# Mutating a minibinder against PncC

The target is nicotinamide-nucleotide amidohydrolase PncC.

Target sequence: MIDADIAERARTLIEHCKAAGLTIATAESCTGGLVVAALTDIAGSSAVVDRGYITYSNEAKMEMLGVSARTLEAHGAVSRETALQMSAGALLRSGADLAVAVTGIAGPSGGSPEKPVGLVHLAARDRRGHLHHIESRYGDIGRHGIRLATVQTALGMLEGLIQA

Starting minibinder: PSPEEFKDLIEFLEEEKIDLITIMIIFQARKKQIDDESDSNSDDSKKIKKKLKKRMKVLEILMDILEKMKDEVEKELKKIQQ

Backbone model:
């Protein structure tokens, strides 16, 4: 369920991208498509949203986005390195102007002391050399809460790229 | 080299790889810009696009080399920390 704050962020982002002639691709793991769904829920979003990559498995990250096996082996799927490669793959393979990637641990299981439930890495980039990474530690606010918090952060990162 | 110097080198190699990815994205954007021009199939346009494609391939090779160097440095760091 997309709440009113996410819908407002998505609407604003779609309007700004339409005005600037910019398109978006997403690369999602833990959110399962919720980022692109928040965007496509906005009327007129077809002018802005190019595609969403839903790469829930390591194999999908490698095949669809070009994340290296070395990176997944060394750093795991939930890492800065993986998020950076997911965002790069989303841009390089789609032709979109902006990309955001999210990978994290929504829980209730799957956490560890080093990578607890609520840990999410996000990366957003454009074709002008801007690249931003956020390591979010939302805490154990529930699986749906973590996924929605991730969507909110991802939309904010995309808006930040337009303002750059 | 000290453990700190190996760690600094690992960080440097990762940052250089990130920079190469950024350059590749910029080259892809330039190739797309040329494809969108009215004379995109001219001899000059084809020459520029071929050069960009070759440069992007070289960047891929460089990124593979940097990753292998990072692996070797990590192995050496682990040896001296045992």
């Amino acid at each position: 369920m997309i709440d009113a704050d996410i819908a407002e962020r998505a609407r604003t982002l779609i309007e700004h991208c339409k005005a600037a002639g910019l398109t978006i691709a997403t690369a999602e793991s833990c959110t399962g498509g919720l980022v692109v769904a928040a965007l496509t829920d906005i009327a007129g979003s077809s002018a802005v949203v190019d595609r969403g990559y839903i790469t829930y498995s390591n194999e999908a990250k490698m095949e669809m986005l070009g994340v290296s096996a070395r990176t997944l082996e060394a750093h795991g799927a939930v890492s800065r390195e993986t998020a950076l490669q997911m965002s790069a793959g989303a841009l390089l393979r789609s032709g979109a102007d902006l990309a955001v990637a999210v990978t994290g641990i929504a829980g209730p299981s799957g956490g560890s002391p080093e990578k607890p439930v609520g840990l999410v890495h996000l990366a957003a980039r454009d074709r002008r050399g801007h690249l931003h990474h956020i390591e979010s530690r939302y805490g154990d606010i529930g699986r749906h809460g973590i996924r929605l918090a991730t969507v909110q952060t991802a939309l904010g990162m995309l808006e930040g790229l337009i303002q750059a | 080299p000290s453990p700190e110097e190996f760690k600094d080198l690992i960080e440097f190699l990762e940052e250089e790889k990130i920079d190469l990815i950024t350059i590749m994205i910029i080259f892809q954007a330039r190739k797309k810009q040329i494809d969108d021009e009215s004379d995109s199939n001219s001899d000059d346009s084809k020459k520029i696009k071929k050069k960009l494609k070759k440069r992007m391939k070289v960047l891929e090779i460089l990124m593979d080399i940097l990753e292998k160097m990072k692996d070797e440095v990590e192995k050496e760091l682990k040896k001296i920390q045992q």

Every structure and every effect on binding described here is a computed prediction, not a measurement.

## I18M/E67Q

Q: Assume I18M/E67Q is introduced into the starting design. Is binding predicted to drop?

A: Yes, it's predicted to drop. Originally, binder Ile18 in helix 1 rests against target Leu84, and binder Glu67 in helix 2 lies against target Arg70. The variant cannot be placed reliably, and either mutation could be responsible. The starting design remains the current lead.

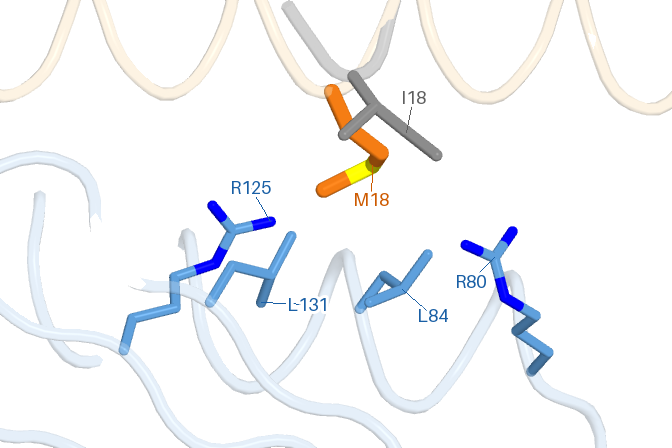
I18M near target Arg80, Leu84, Arg125 and Leu131, with the old side chain gray, the new one orange and target residues blue. In every panel, a dashed line is a polar contact in that particular model; the text counts only contacts that most of the models share.

## E15D

Q: Does E15D weaken or strengthen predicted binding?

A: It weakens it. Binder Glu15 forms a salt bridge with target Arg80. Aspartate keeps the charge but is one carbon shorter and less comfortable in a helix, which may explain why no convincing complex emerges. Glu15 stays.

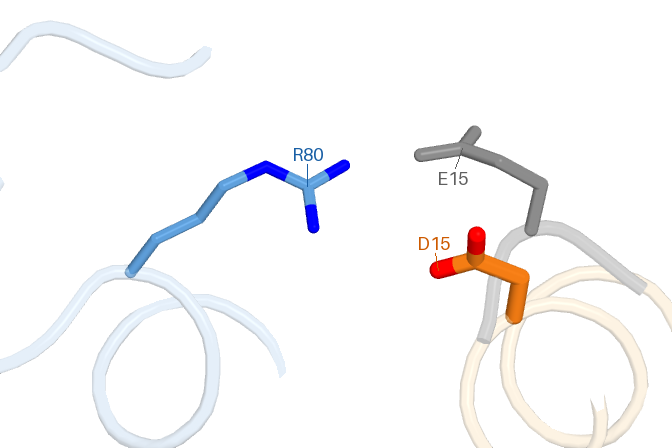
E15D beside target Arg80.

## K17L/E74Q

Q: For predicted binding, is K17L/E74Q an upgrade or a downgrade?

A: A downgrade. Binder Lys17 only grazes target Thr71 and Gln85, while binder Glu74 pairs with target Arg70. Glutamine gives up that charge attraction, but the variant's placement is uncertain and the leucine could also be at fault. Neither is kept.

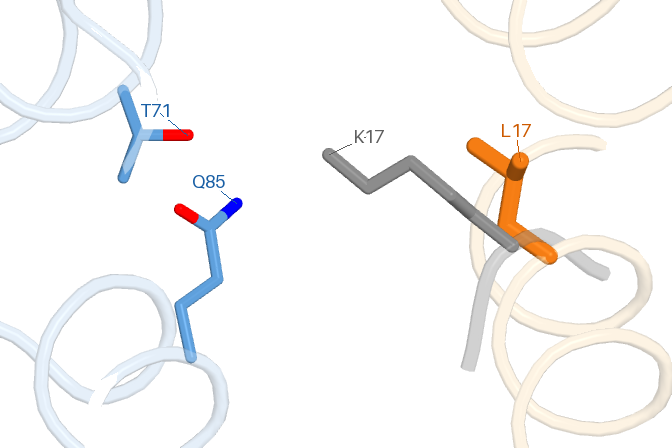
K17L near target Thr71 and Gln85, with the variant laid onto the earlier design's pose.

## I18E

Q: Suppose we make I18E. Is binding expected to fall?

A: No, it's expected to rise. Binder position 18 trades hydrophobic contact with target Leu84 for a salt bridge with Arg125, on a target strand. The binder shifts: its Glu14 takes over target Arg80 from Glu15, its Lys68 meets target Arg70, and its Thr22 and Ile25 leave target Gly129 and Leu91, respectively.

The new charge pair plausibly anchors helix 1, outweighing an awkward approach of binder Glu74 to target Glu81. This variant becomes the current lead.

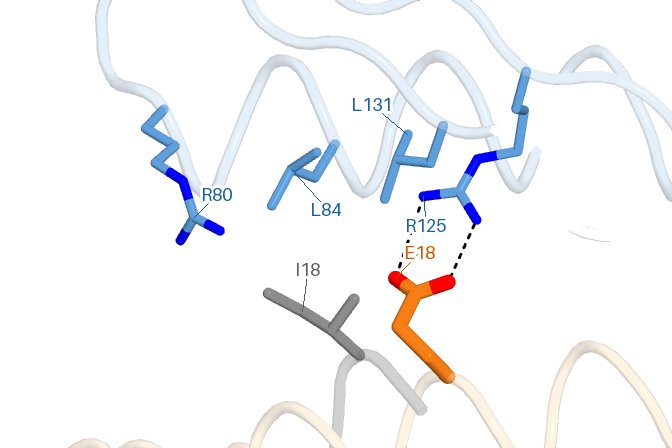
I18E among target Arg80, Leu84, Arg125 and Leu131.

## K68R/E72P

Q: Does K68R/E72P loosen or tighten modelled binding?

A: Neither; it's about steady. Binder Lys68 lies against target Arg70, which the replacement arginine only brushes. Binder position 72 has no lasting contact as glutamate or proline. The pose moves, bringing binder Ile21 to target Ala88 and Ile25 back to Leu91, while binder Glu14 swaps target Arg80 for His75. These changes may cancel, and the current lead stands.

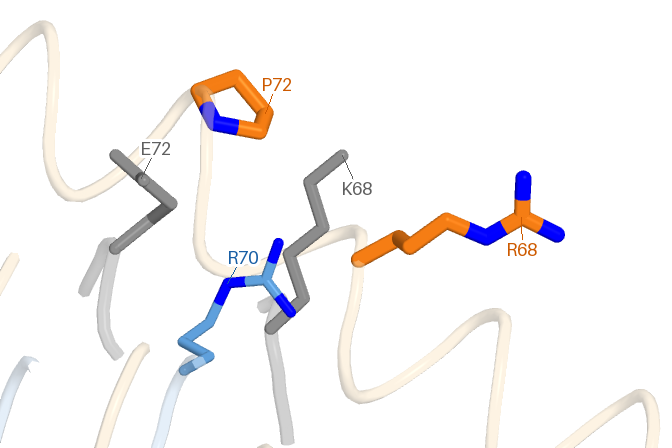
K68R/E72P, shown with target Arg70.

## K32M/E74T

Q: Is K32M/E74T a predicted upgrade or downgrade?

A: A large downgrade. Binder Lys32 has no persistent partner, while binder Glu74 now hydrogen-bonds to target His75 and sits near Glu81. The variant finds no dependable binding position. Threonine's branched side chain suits helices poorly, but the mutations cannot be judged separately, and both are dropped.

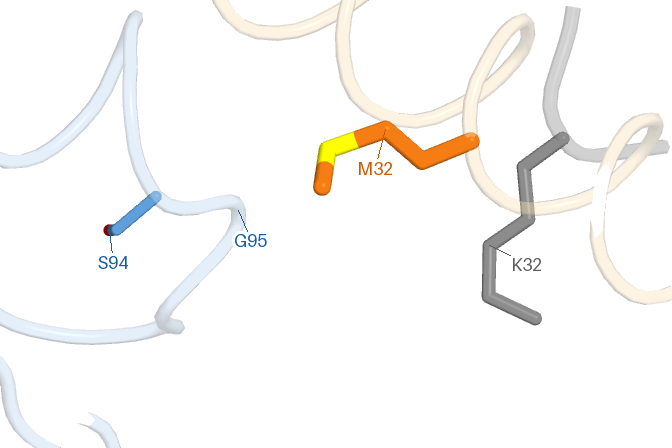
K32M near target Ser94 and Gly95.

## I25V/K70A

Q: Assume I25V/K70A is introduced. Is binding predicted to drop?

A: No, it's predicted to rise sharply. In the current lead, binder Ile25 leans on target Arg127. The smaller valine keeps that contact, nestles against target Leu91 and Leu92, and makes a backbone hydrogen bond to Arg127. On helix 2, binder Lys70 gives up a salt bridge with target Glu81, and the alanine settles against target Arg70.

The pose shifts, and binder Glu14 leaves target Arg80 for Arg70 and His75. Smaller side chains may let both helices seat better, though neither mutation can claim the credit alone. Both enter the current lead.

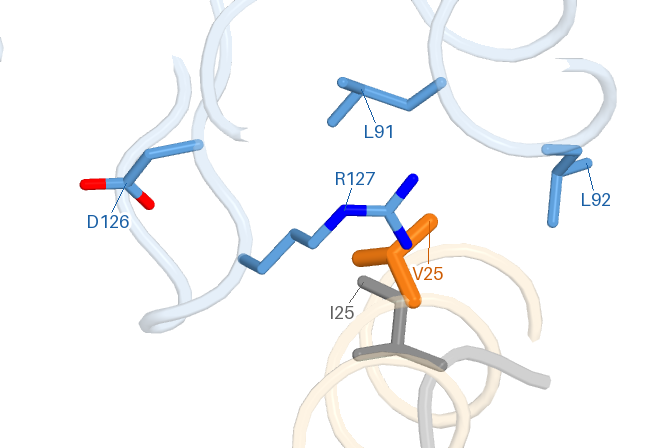
I25V with target Leu91, Leu92, Asp126 and Arg127.

## E72A

Q: Does E72A weaken or strengthen computed binding?

A: Neither; it holds about level. Binder position 72 makes no consistent target contact before or after, so its charge seems to matter little. The current lead keeps Glu72.

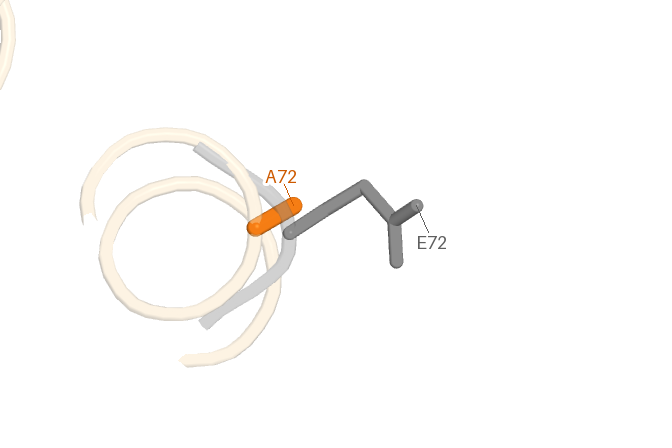
E72A, with no target residue close enough to draw.

## I26K

Q: For modelled binding, is I26K a step up or down?

A: A step down. Binder Ile26 skims Arg127 and Gly129 in a target loop, whereas lysine lies against Arg128. Positive charge beside those arginines may be unwelcome. Elsewhere, binder Glu14 loses some of its contact with target Arg70 and its bond to His75, while binder Lys17 and Asp71 approach that arginine. Ile26 stays.

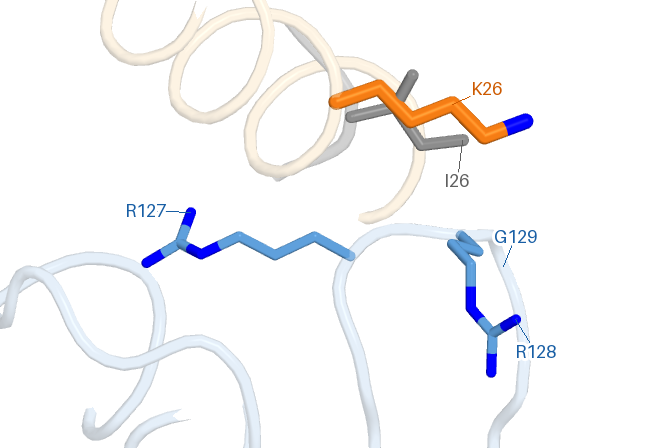
I26K beside target Arg127, Arg128 and Gly129.

## E16R/A29G

Q: Suppose we make E16R/A29G. Is binding expected to fall?

A: No, it's expected to stay about level. Binder position 16 has no regular partner with either charge. Binder Ala29 touches target Arg127, which glycine hardly reaches, but binder Ile26 gains contact with Arg128. The rearrangement around target Arg70 seen with I26K recurs, so it probably doesn't explain that earlier loss by itself. The current lead is unchanged.

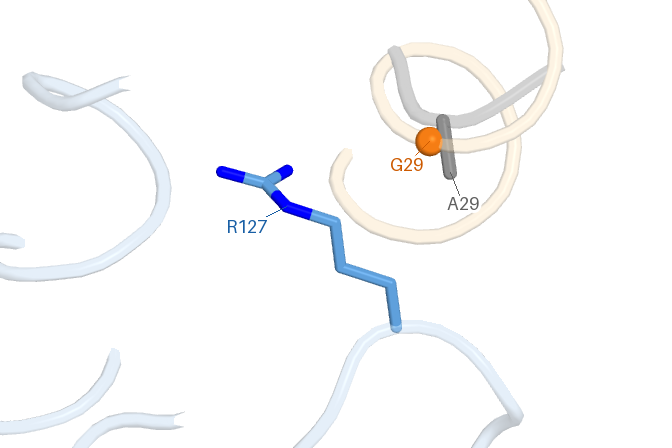
A29G next to target Arg127.

## I26V/E74S

Q: Does I26V/E74S weaken or strengthen predicted binding?

A: Neither; it's roughly steady. Valine at binder position 26 stays on the fringe of target Arg127, and serine at 74 touches target Arg70 as glutamate did. Binder Ile21 gains target Leu92 and binder Asp71 pairs with Arg70, but hydrogen bonds from binder Glu14 and Glu67 to target His75 and Ser68 disappear. The trade looks even, and the pair is not adopted.

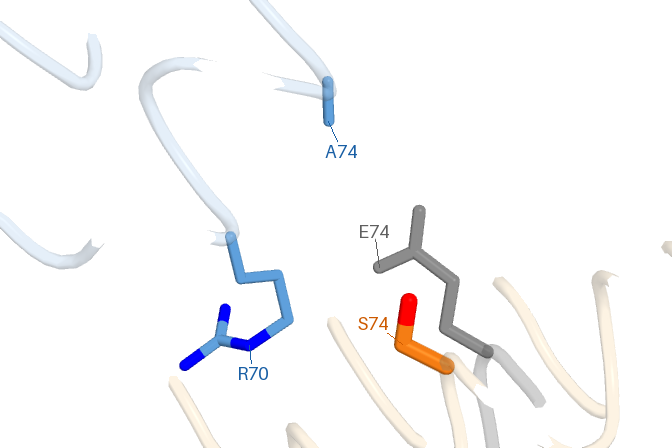
E74S near target Arg70 and Ala74.

## E18A/V25E

Q: For predicted binding, is E18A/V25E an upgrade or a downgrade?

A: A steep downgrade. Alanine cannot make binder Glu18's salt bridge to target Arg125, and glutamate puts a charge where binder Val25 meets target Leu91 and Leu92. Either could explain why the variant has no trustworthy pose. Both are rejected.

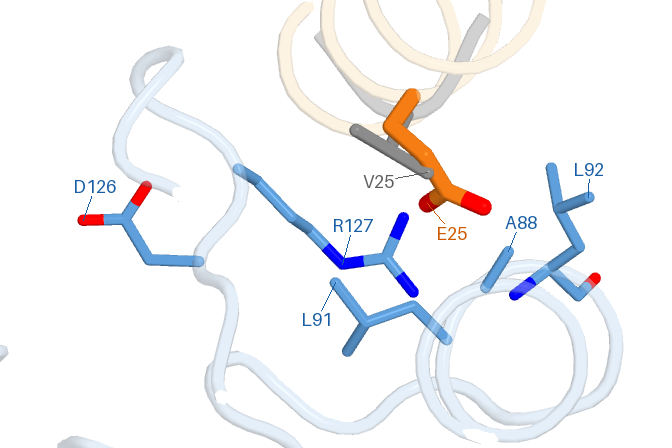
V25E near target Ala88, Leu91, Leu92 and Arg127, with the variant laid onto the earlier design's pose.

## I10T/E14K

Q: Assume I10T/E14K is introduced. Is binding predicted to drop?

A: Yes, it's predicted to drop a long way. Threonine loses binder Ile10's faint contact with target Arg70. Binder Glu14 had a salt bridge to that arginine and a hydrogen bond to target His75, while lysine merely grazes target Glu81.

Binder Asp64 picks up Arg70, but binder Val25 comes away from target Leu91 and Leu92. The charge reversal is the likelier cause, although it isn't tested alone. The current lead stands.

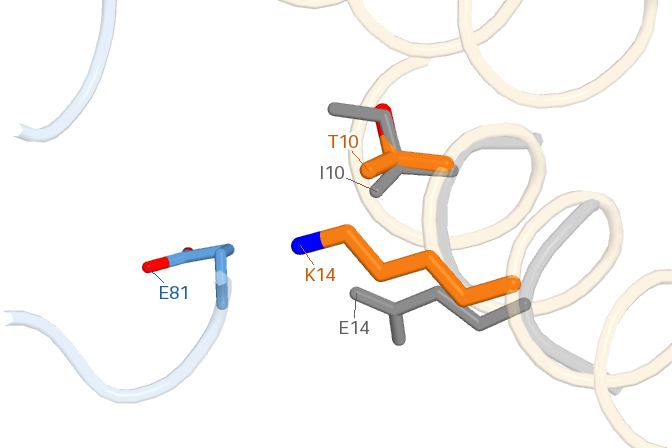
E14K/I10T with target Glu81, the old binder laid onto the new pose.

## E18S/E67R

Q: Does E18S/E67R loosen or tighten modelled binding?

A: It loosens it greatly. Serine removes binder Glu18's charge pairing with target Arg125. Binder Glu67 hydrogen-bonds to target Ser68 and pairs with Arg70, which an arginine would tend to repel. No reliable complex results, the blame cannot be divided, and both glutamates stay.

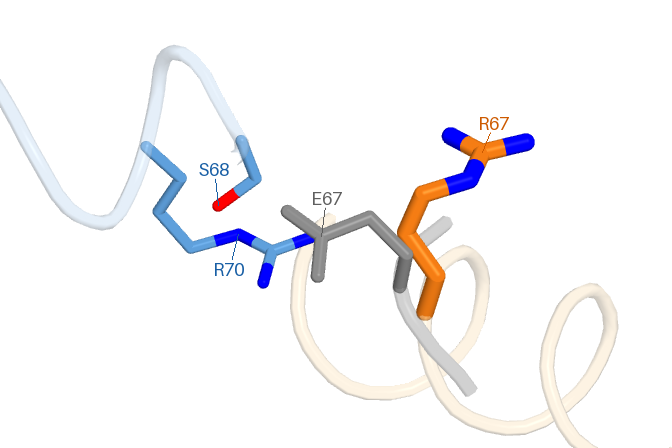
E67R beside target Ser68 and Arg70.

## E18V

Q: Is E18V a predicted upgrade or downgrade?

A: A major downgrade. This mutation alone removes the binder's salt bridge from position 18 to target Arg125, and the pose becomes uncertain. Together with I18E and the paired alanine and serine variants, it suggests that this site favors a negative charge with enough reach. Glu18 stays.

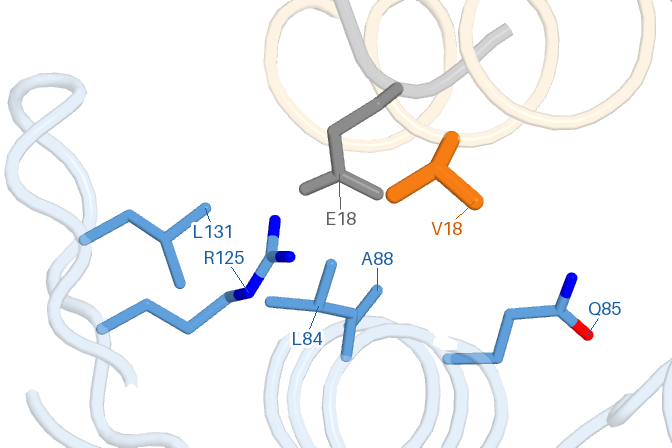
E18V among target Leu84, Gln85, Ala88, Arg125 and Leu131.

## E15W/Q28R

Q: Suppose we make E15W/Q28R. Is binding expected to fall?

A: Yes, it's expected to fall heavily. Binder Glu15 now hardly touches target Arg80, but binder Gln28 rests on target Leu92 and hydrogen-bonds to its backbone and to Arg127. Arginine there may disrupt those bonds and repel Arg127, though the bulky tryptophan could contribute too. The variant has no convincing placement and is set aside.

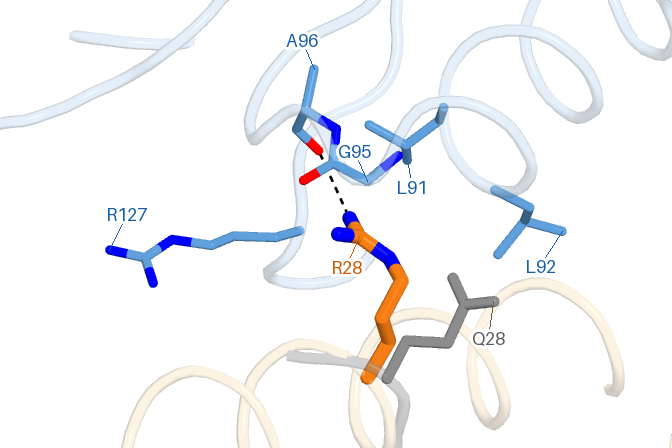
Q28R near target Leu91, Leu92, Gly95, Ala96 and Arg127.

## A29G/E74S

Q: Does A29G/E74S weaken or strengthen predicted binding?

A: It strengthens it. Both side chains shrink, leaving binder Gly29 only lightly touching target Arg127, and binder Ser74 likewise at target Arg70. The binder's Ile21 gains target Leu92, its Ile26 gains Arg128, and its Asp71 pairs with Arg70. Binder Glu14 loses target His75 but also moves away from the like charge of Glu81.

Each mutation appeared earlier in a level variant with some of the same changes, so the contacts don't fully explain the gain. Both join the current lead.

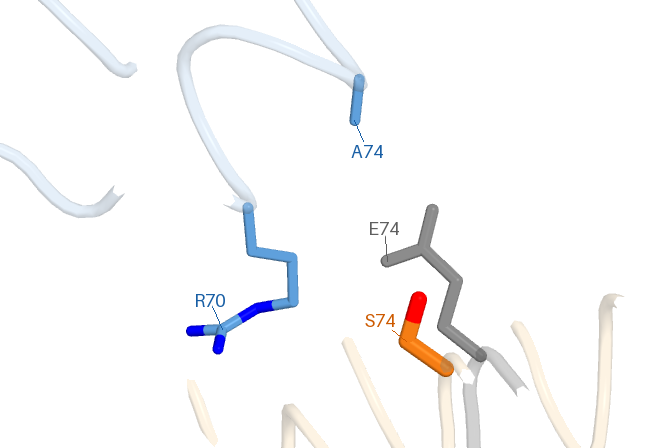
E74S shown with target Arg70 and Ala74.

## The final design

The best design carries I18E/I25V/A29G/K70A/E74S. It is predicted to bind far better than the start, with a confidently modelled interface.

Final sequence: PSPEEFKDLIEFLEEEKEDLITIMVIFQGRKKQIDDESDSNSDDSKKIKKKLKKRMKVLEILMDILEKMADEVSKELKKIQQ

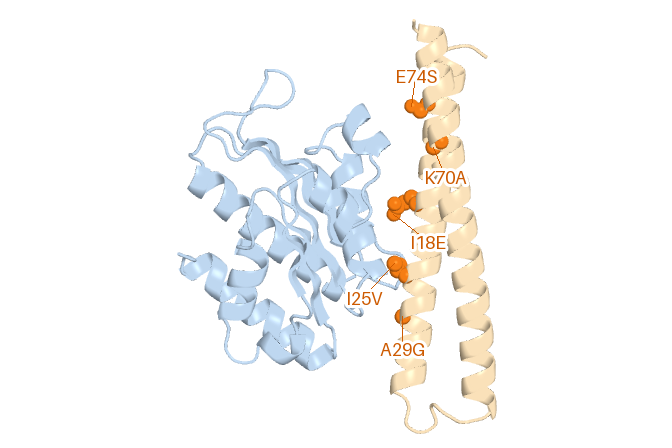
The final complex, with the target pale blue, the binder pale orange and side chains that differ from the start as orange spheres.

## What PncC wants from a binder

On binder helix 1, the predictions favor glutamate at position 18, pairing with target Arg125 and lying against Leu131. This is the best-isolated result. They also favor hydrophobic Ile21, Met24 and compact Val25 over the target patch of Ala88, Leu91 and Leu92, with binder Gln28 hydrogen-bonding at its edge and Ile26 against target Arg128.

Around target Arg70, the favored model gathers binder acids Glu14, Glu67 and Asp71, with small Ala70 and Ser74 nearby, while binder Lys78 pairs with target Glu73. Binder positions 16 and 72 appear tolerant.

The predictions argue against removing the acid at binder position 18 or putting lysine at 26. Less certainly, because these came with other mutations, they disfavor a charge at 25 and positive side chains at 14, 28 or 67, where they would face the target's arginines.